Nanobody side chains at the surface of a bacteriocin immunity protein

The target is a bacteriocin immunity protein from Burkholderiaceae, or possibly one domain of it. Its binding site spans helices and loops, mixing acidic side chains with exposed hydrophobic ones.

Target sequence: MNRDELIVLIGRMRESNYASDEEAENDIEILNRNVADPYAMDYIFQKEYEDMSLEEVVDKILSYRPIQL

The binder is a 126-residue nanobody that starts as: QVQLVESGGGLVQPGGSLRLSCAASGFTRDSFGMYGMGWFRQAPGQGLEAVAAISSGGGSTYYADSVKGRFTISRDNSKNTLYLQMNSLRAEDTAVYYCAASTRLLTTNAEDYDYWGQGTLVTVSS

Predicted structure:
């Protein structure tokens, strides 16, 4: 999933105007499948990150480095 | 600050029932319903065990084999609350029960849970 696609997905998640719980869960599943950062949802939703723009959230997610051995 | 607070624990006889509640606060943007939730337990001197998990919207659940058919996990996203209905309780269910929230849709792996309650003690004894 590229940067532009993540911007669309995460923007939709931040708006949280889902017609059903199933629609929300579908977007969470897409995020979980395409993003390795375990804190991605916190960047989207939580107070600690509320001043981050959508682009800053996406760029932070894309900069994540998993465990390095 | 995200906080999870468990309640409803106590002393109960074998065969009895308890309902645990987990009140969530501090999930900004009304985001409680976007997080997967789980119940874990730890008996004295034992490791942490996954008991049950529920997806963000409540459509999918998992149970440990030891509690299937006796325990029911549920959630009310309008009240920011997670529940565990525990029926037909046994002495081996004695433990501290923890509520937890995950950024994953549905998981039983404790390492996937970022937010944890302080726990509520359940004692099943004659």

Residues are numbered sequentially along each chain, not by an antibody convention. All structures and outcomes here are computed from models of the interface rather than measured.

At the start, the binder's first recognition loop, CDR1, lies over target Phe45 and Gln46. CDR2 gathers around target Glu25, while CDR3 reaches target Ile28, Asn32, Tyr39 and Asp42. Each step alters the current lead, the best design so far, and is judged against it.

1. Swapping Tyr35 to Leu in CDR1 is predicted to be damaging. The tyrosine rests against target Met41 and hydrogen-bonds to target Asp42 and Gln46. Leucine is shorter and has no hydroxyl, so it probably forfeits those bonds, although the variant cannot be placed reliably on the target. Tyr35 stays.

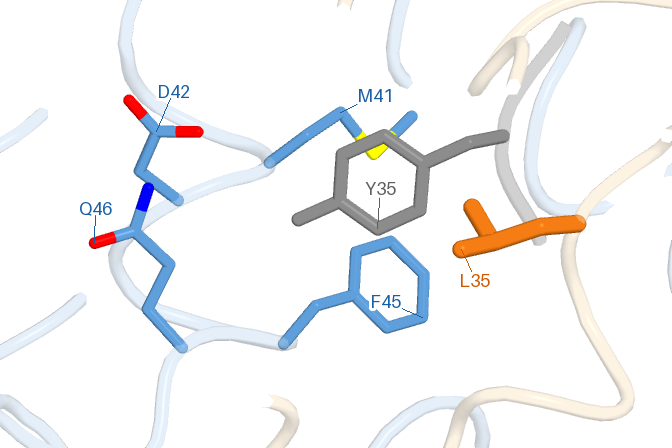
Tyr35 to Leu, with the old side chain in gray, the new one in orange, and target Met41, Asp42, Phe45 and Gln46 in blue. Only one of the repeated predictions is pictured each time, with dashes for its possible hydrogen bonds; the text goes by what most predictions agree on, which may be fewer bonds.

2. Swapping Gly59 to Ser in CDR2 is predicted to be advantageous. The glycine only grazes target Glu25, whereas serine forms a hydrogen bond with it. A carboxylate can accept several such bonds, so a small additional donor plausibly suits this spot. The Ser59 variant becomes the current lead.

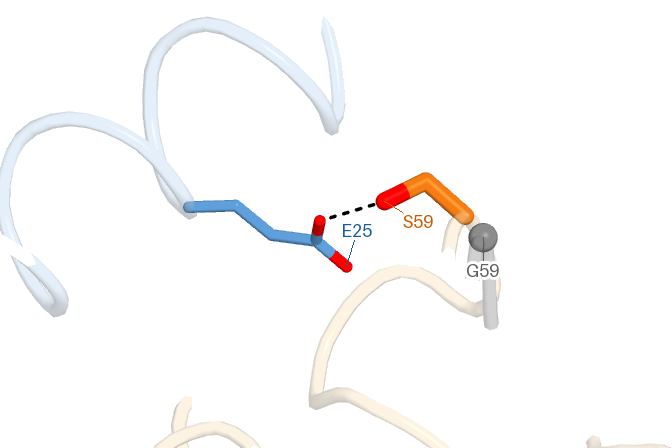
Gly59 to Ser beside target Glu25.

3. With Gly58 to Asn, also in CDR2, the nanobody is less likely to bind, by the model. The glycine backbone hydrogen-bonds to target Glu25, but asparagine loses that bond and hardly meets the glutamate. Glycine may permit a backbone shape that asparagine holds less easily. The swap is dropped.

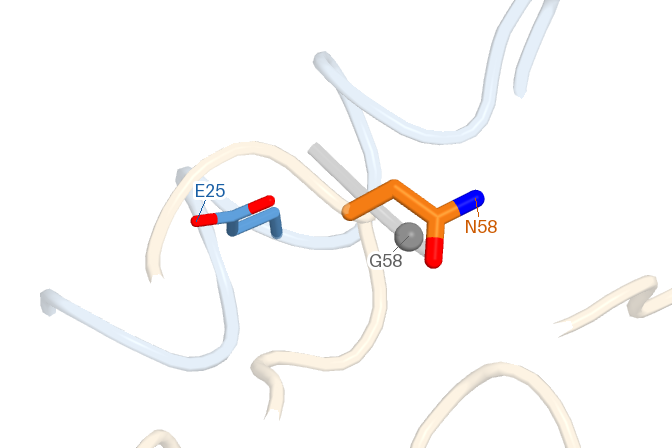
Gly58 to Asn beside target Glu25.

4. Arg29 to Tyr in CDR1, together with Tyr115 to Ser in CDR3, is predicted to be severely damaging. In the current lead, Arg29 lies against target Arg14 and Phe45, and Tyr115 hydrogen-bonds to target Asp42. Serine may be too short to keep that bond, but the modelled complex is uncertain and the blame cannot be divided. Neither swap is kept.

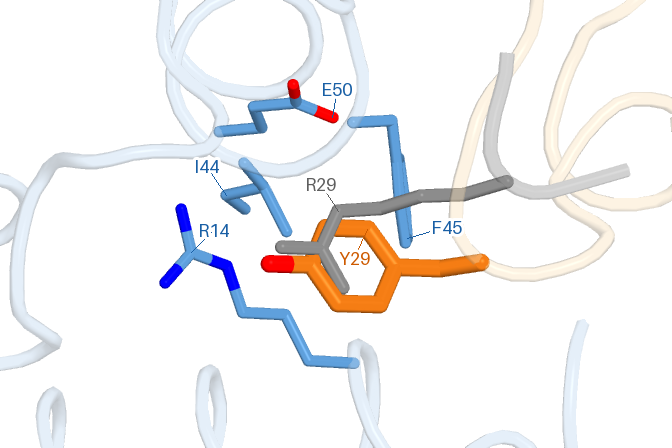
Arg29 to Tyr near target Arg14, Ile44, Phe45 and Glu50.

5. Leu105 to Trp in CDR3 makes binding far less likely, by the model. Leucine sits against target Glu25 and Ile28, with its backbone bonded to target Asn32. Tryptophan keeps that bond and the Glu25 contact, but leaves Ile28 to lie against target Glu29 and Asn32. Elsewhere, binder Met34 gains contact with target Tyr18, and binder Thr28 loses its packing against target Gln46. Trading a hydrophobic partner for polar ones may explain the cost. Leu105 remains.

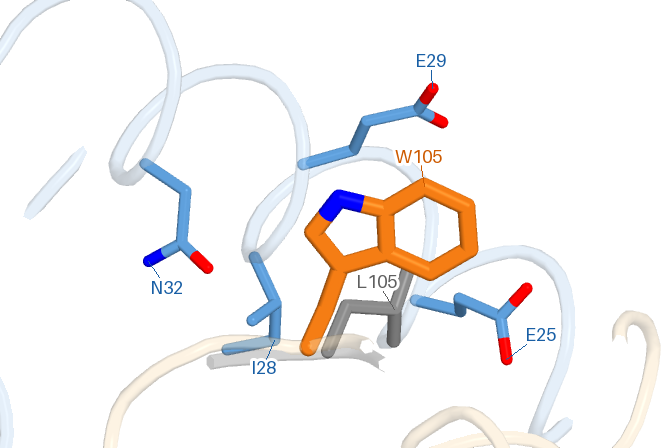
Leu105 to Trp among target Glu25, Ile28, Glu29 and Asn32.

6. Gly57 to Glu in CDR2 is predicted to do heavy damage. The glycine backbone hydrogen-bonds to target Glu25, so the swap would bring both bulk and negative charge close to a carboxylate. Crowding and repulsion are plausible, though there is no dependable structure to confirm either. The current lead is unchanged.

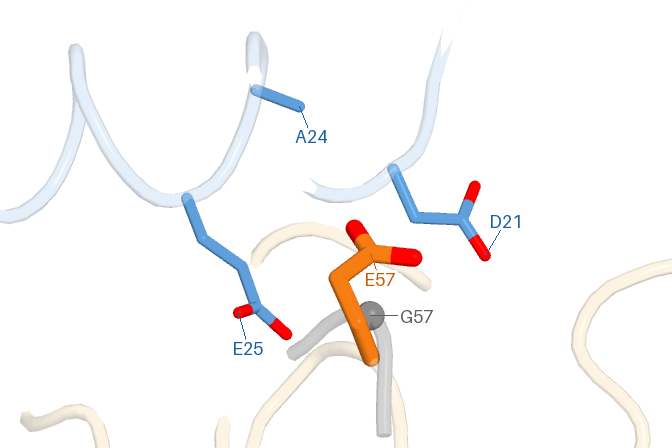
Gly57 to Glu near target Asp21, Ala24 and Glu25.

7. After Arg29 to Ser, the design is much less likely to bind, by the model. The swap removes a positive charge near target Arg14, which might seem helpful, but also removes the long side chain that lies against Arg14 and Phe45. The variant's placement is uncertain, so it is only an inference that this packing outweighs the repulsion. Arg29 is retained.

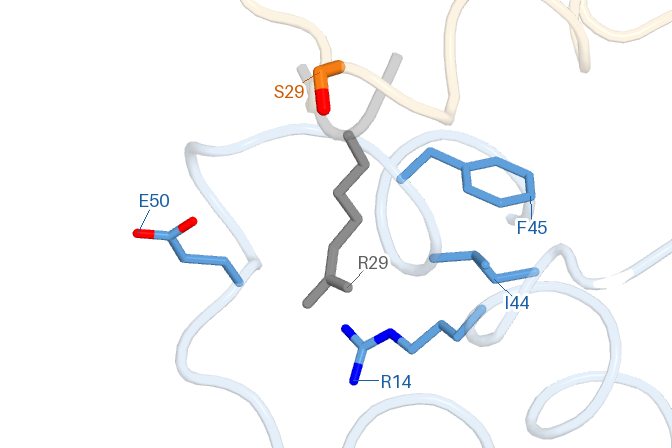
Arg29 to Ser near target Arg14, Ile44, Phe45 and Glu50.

8. Ser31 to Pro in CDR1 is predicted to be highly damaging. Serine touches target Phe45 and hydrogen-bonds to target Gln46. Proline has no hydroxyl and restricts the backbone, either of which could upset the loop. No convincing complex emerges, and the swap is discarded.

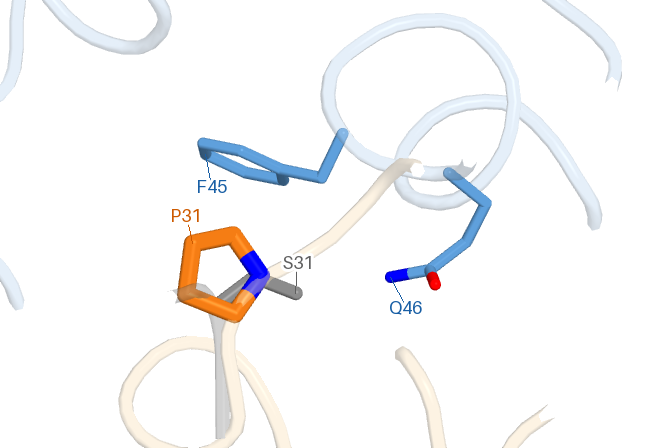
Ser31 to Pro, laid onto the earlier design's pose, with target Phe45 and Gln46.

9. Combining Thr103 to Trp with Arg104 to Trp in CDR3 leaves the nanobody far less likely to bind, by the model. Thr103 contacts target Met41, bonds to the backbone of target Pro38, and uses its own backbone to bond to target Asn32. Arg104 merely brushes the nearby surface. Two large rings may overfill this region, but their positions are unresolved and their effects cannot be separated. Both are set aside.

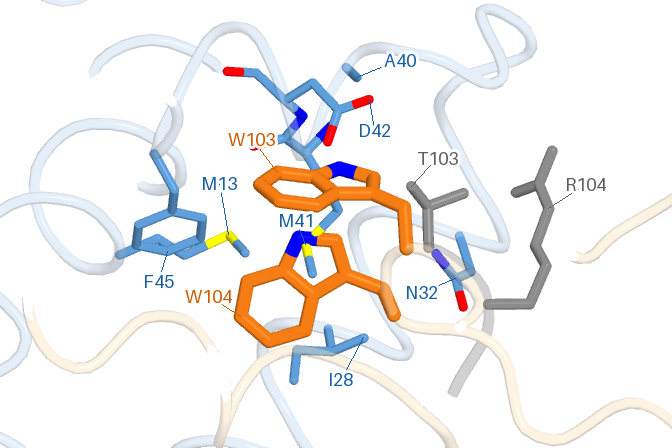
Thr103 to Trp and Arg104 to Trp, laid onto the earlier design's pose, with target residues including Ile28, Asn32, Met41 and Phe45.

10. Pairing Arg29 to Ser with Thr103 to Ser is predicted to be very damaging. Arg29 normally meets target Arg14 and Phe45, and Thr103 meets target Asn32, Pro38 and Met41, but the serines' contacts cannot be established. Since Arg29 to Ser causes a large loss alone in step 7, this result says little about position 103. The current lead stands.

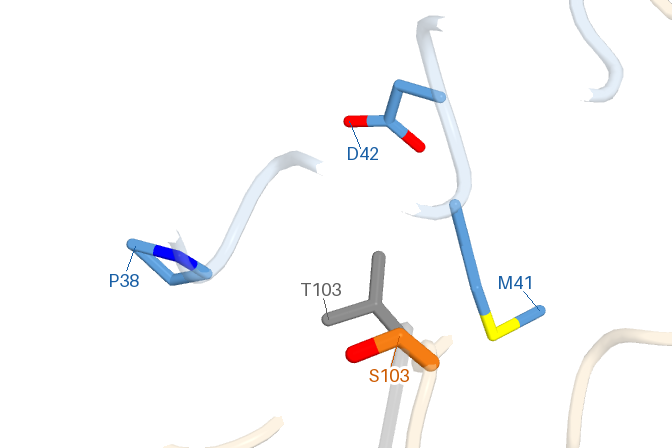
Thr103 to Ser near target Pro38, Met41 and Asp42.

11. By the model, Ser31 to His makes binding much less likely. Histidine can form hydrogen bonds, but its ring may not fit where serine meets target Phase45 and Gln46. The variant has no trustworthy placement, yet this result and that for proline together suggest a need for a small polar residue. Ser31 stays.

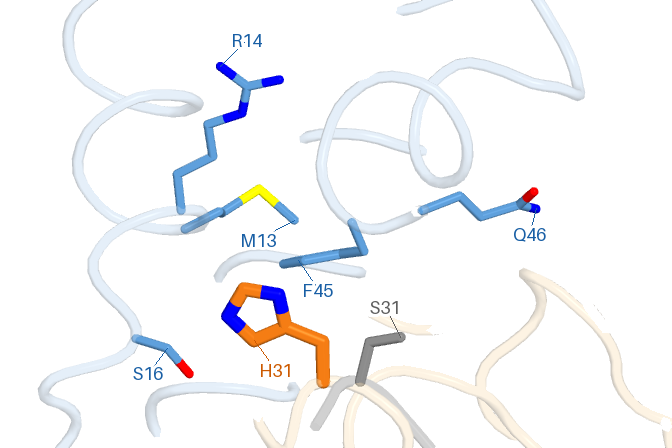
Ser31 to His near target Met13, Arg14, Ser16, Phe45 and Gln46.

12. Arg29 to Phe is predicted to be strongly damaging. Phenylalanine preserves contact with target Arg14 and Phe45 and adds target Glu50. Binder Met34 also gains target Met13 and Tyr18, and binder Tyr35 gains target Phe45. However, binder Thr28 loses its packing and backbone hydrogen bond with target Gln46, along with its bond to the backbone of target Lys47. The added packing apparently fails to repay those losses, and arginine is kept.

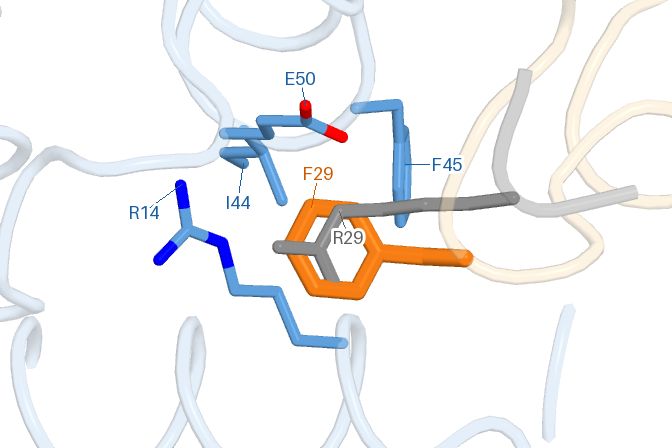
Arg29 to Phe near target Arg14, Ile44, Phe45 and Glu50.

13. A variant carrying Gly57 to Pro and Tyr115 to Gln is far less likely to bind, by the model. Proline lacks the amide hydrogen that Gly57 presumably donates to target Glu25, and glutamine may not reproduce the bond from Tyr115 to target Asp42. Either swap could be responsible, and the modelled arrangement is too uncertain to interpret. Neither goes forward.

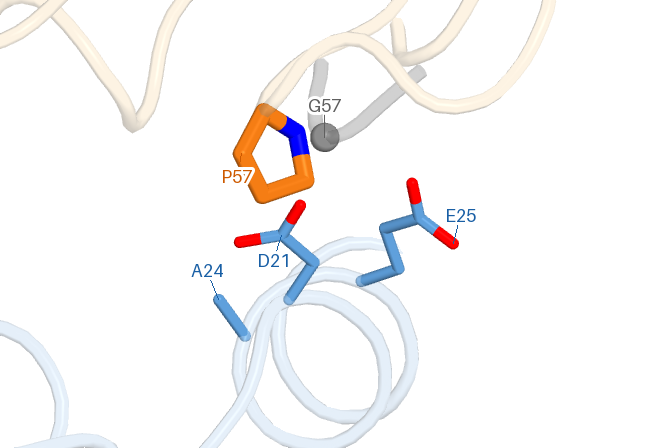
Gly57 to Pro near target Asp21, Ala24 and Glu25.

14. Asp114 to His in CDR3 is predicted to be highly advantageous. The aspartate holds a negative charge close to target Asp42. Histidine instead hydrogen-bonds to that residue and settles against target Pro38 and Tyr39. Relief of repulsion and the ring's packing probably both contribute. His114 joins Ser59 in the current lead.

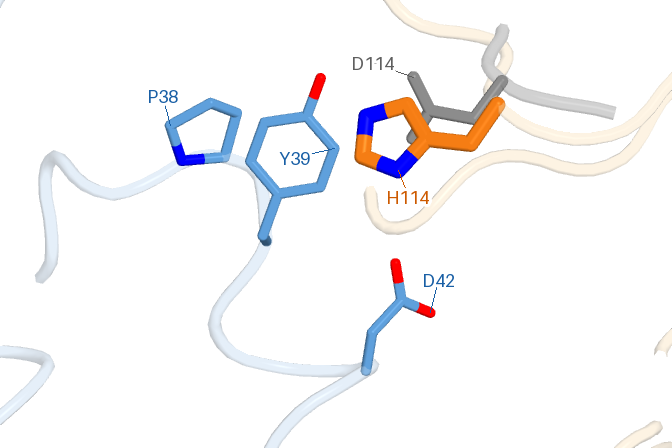
Asp114 to His beside target Pro38, Tyr39 and Asp42.

15. Arg104 to Gln in CDR3 is predicted to be tolerated, with essentially no change. In the current lead, Arg104 now lies against target Asn32 and hydrogen-bonds to its backbone. Glutamine only skims that residue, which suggests these contacts bring little net benefit. With no clear gain, the swap is not adopted.

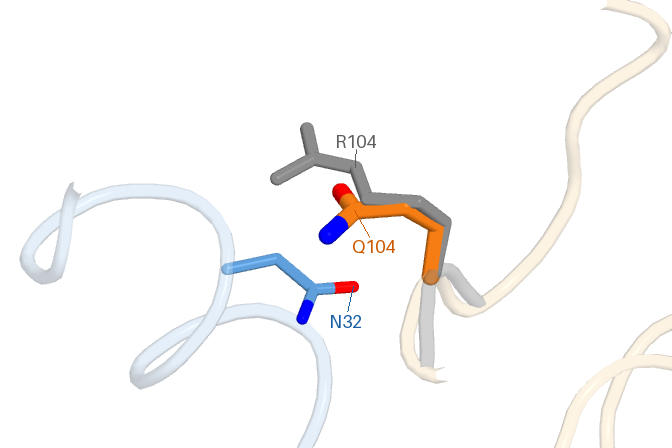
Arg104 to Gln beside target Asn32.

16. With Thr103 to Gly and Arg104 to Gln together, the design is more likely to bind, by the model. Gly103 keeps the backbone bond to target Asn32 but gives up threonine's contacts with target Pro38 and Met41, while Gln104 again loses arginine's hold on Asn32. Elsewhere, binder Met34 reaches target Met13, binder Tyr35 bonds to the backbone of target Met41, and the backbone of binder Ser59 bonds to target Glu25. Comparison with step 15 points to glycine as the source of the gain, at least alongside Gln104, perhaps because it lets the loops settle differently. Both swaps are carried forward.

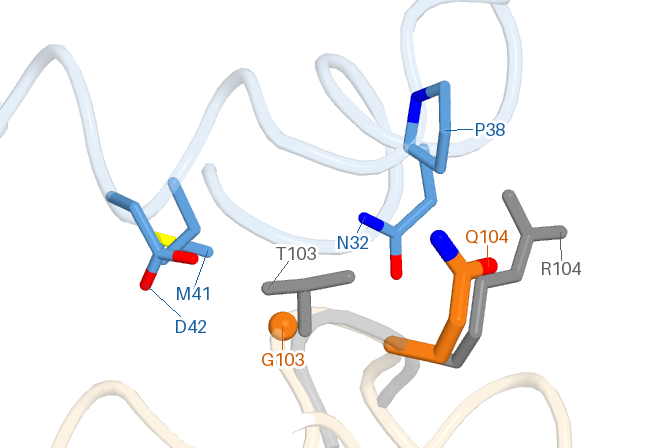
Thr103 to Gly and Arg104 to Gln near target Asn32, Pro38, Met41 and Asp42.

The best design overall combines Gly59 to Ser, Thr103 to Gly, Arg104 to Gln and Asp114 to His. Its interface is confidently predicted, and by the model it is far more likely to bind than the starting nanobody.

Final sequence: QVQLVESGGGLVQPGGSLRLSCAASGFTRDSFGMYGMGWFRQAPGQGLEAVAAISSGGSSTYYADSVKGRFTISRDNSKNTLYLQMNSLRAEDTAVYYCAASGQLLTTNAEDYHYWGQGTLVTVSS

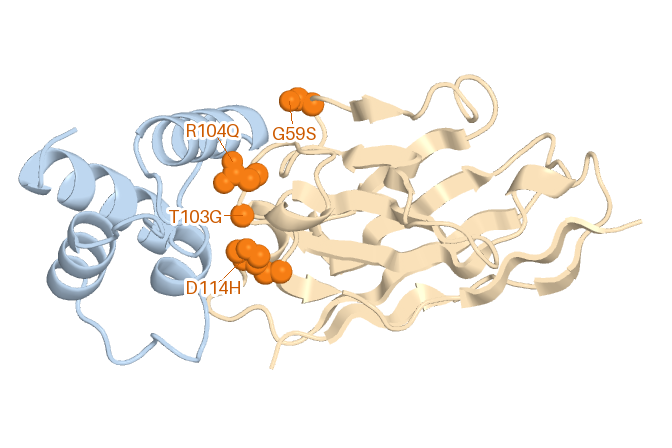
The whole final complex, with the target in pale blue, the binder in pale orange, and side chains that differ from the start as orange spheres.

In CDR1, the predictions favor small hydroxyl-bearing residues, Thr28 and Ser31, against target Phe45 and Gln46, and a long arginine at position 29 despite the nearby target Arg14. Binder Met34 covers the hydrophobic patch of target Met13, Tyr18, Ile28 and Phe45, while binder Tyr35 supplies both a ring and hydrogen bonds. In CDR2, they favor compact donors around target Glu25: serines at 55 and 59, and glycine backbones at 57 and 58.

In CDR3, the favored residues are Gly103 and Leu105, whose backbones engage target Asn32, with the leucine also covering target Ile28. His114 lies against target Pro38 and Tyr39, though its bond to Asp42 is absent from the final model, and Tyr115 bonds to target Asp42. Position 104 accepts arginine or glutamine. The predictions argue against acidic residues facing target Glu25 or Asp42, bulky rings at binder positions 31 and 105, and extra packing gained at the expense of established hydrogen bonds.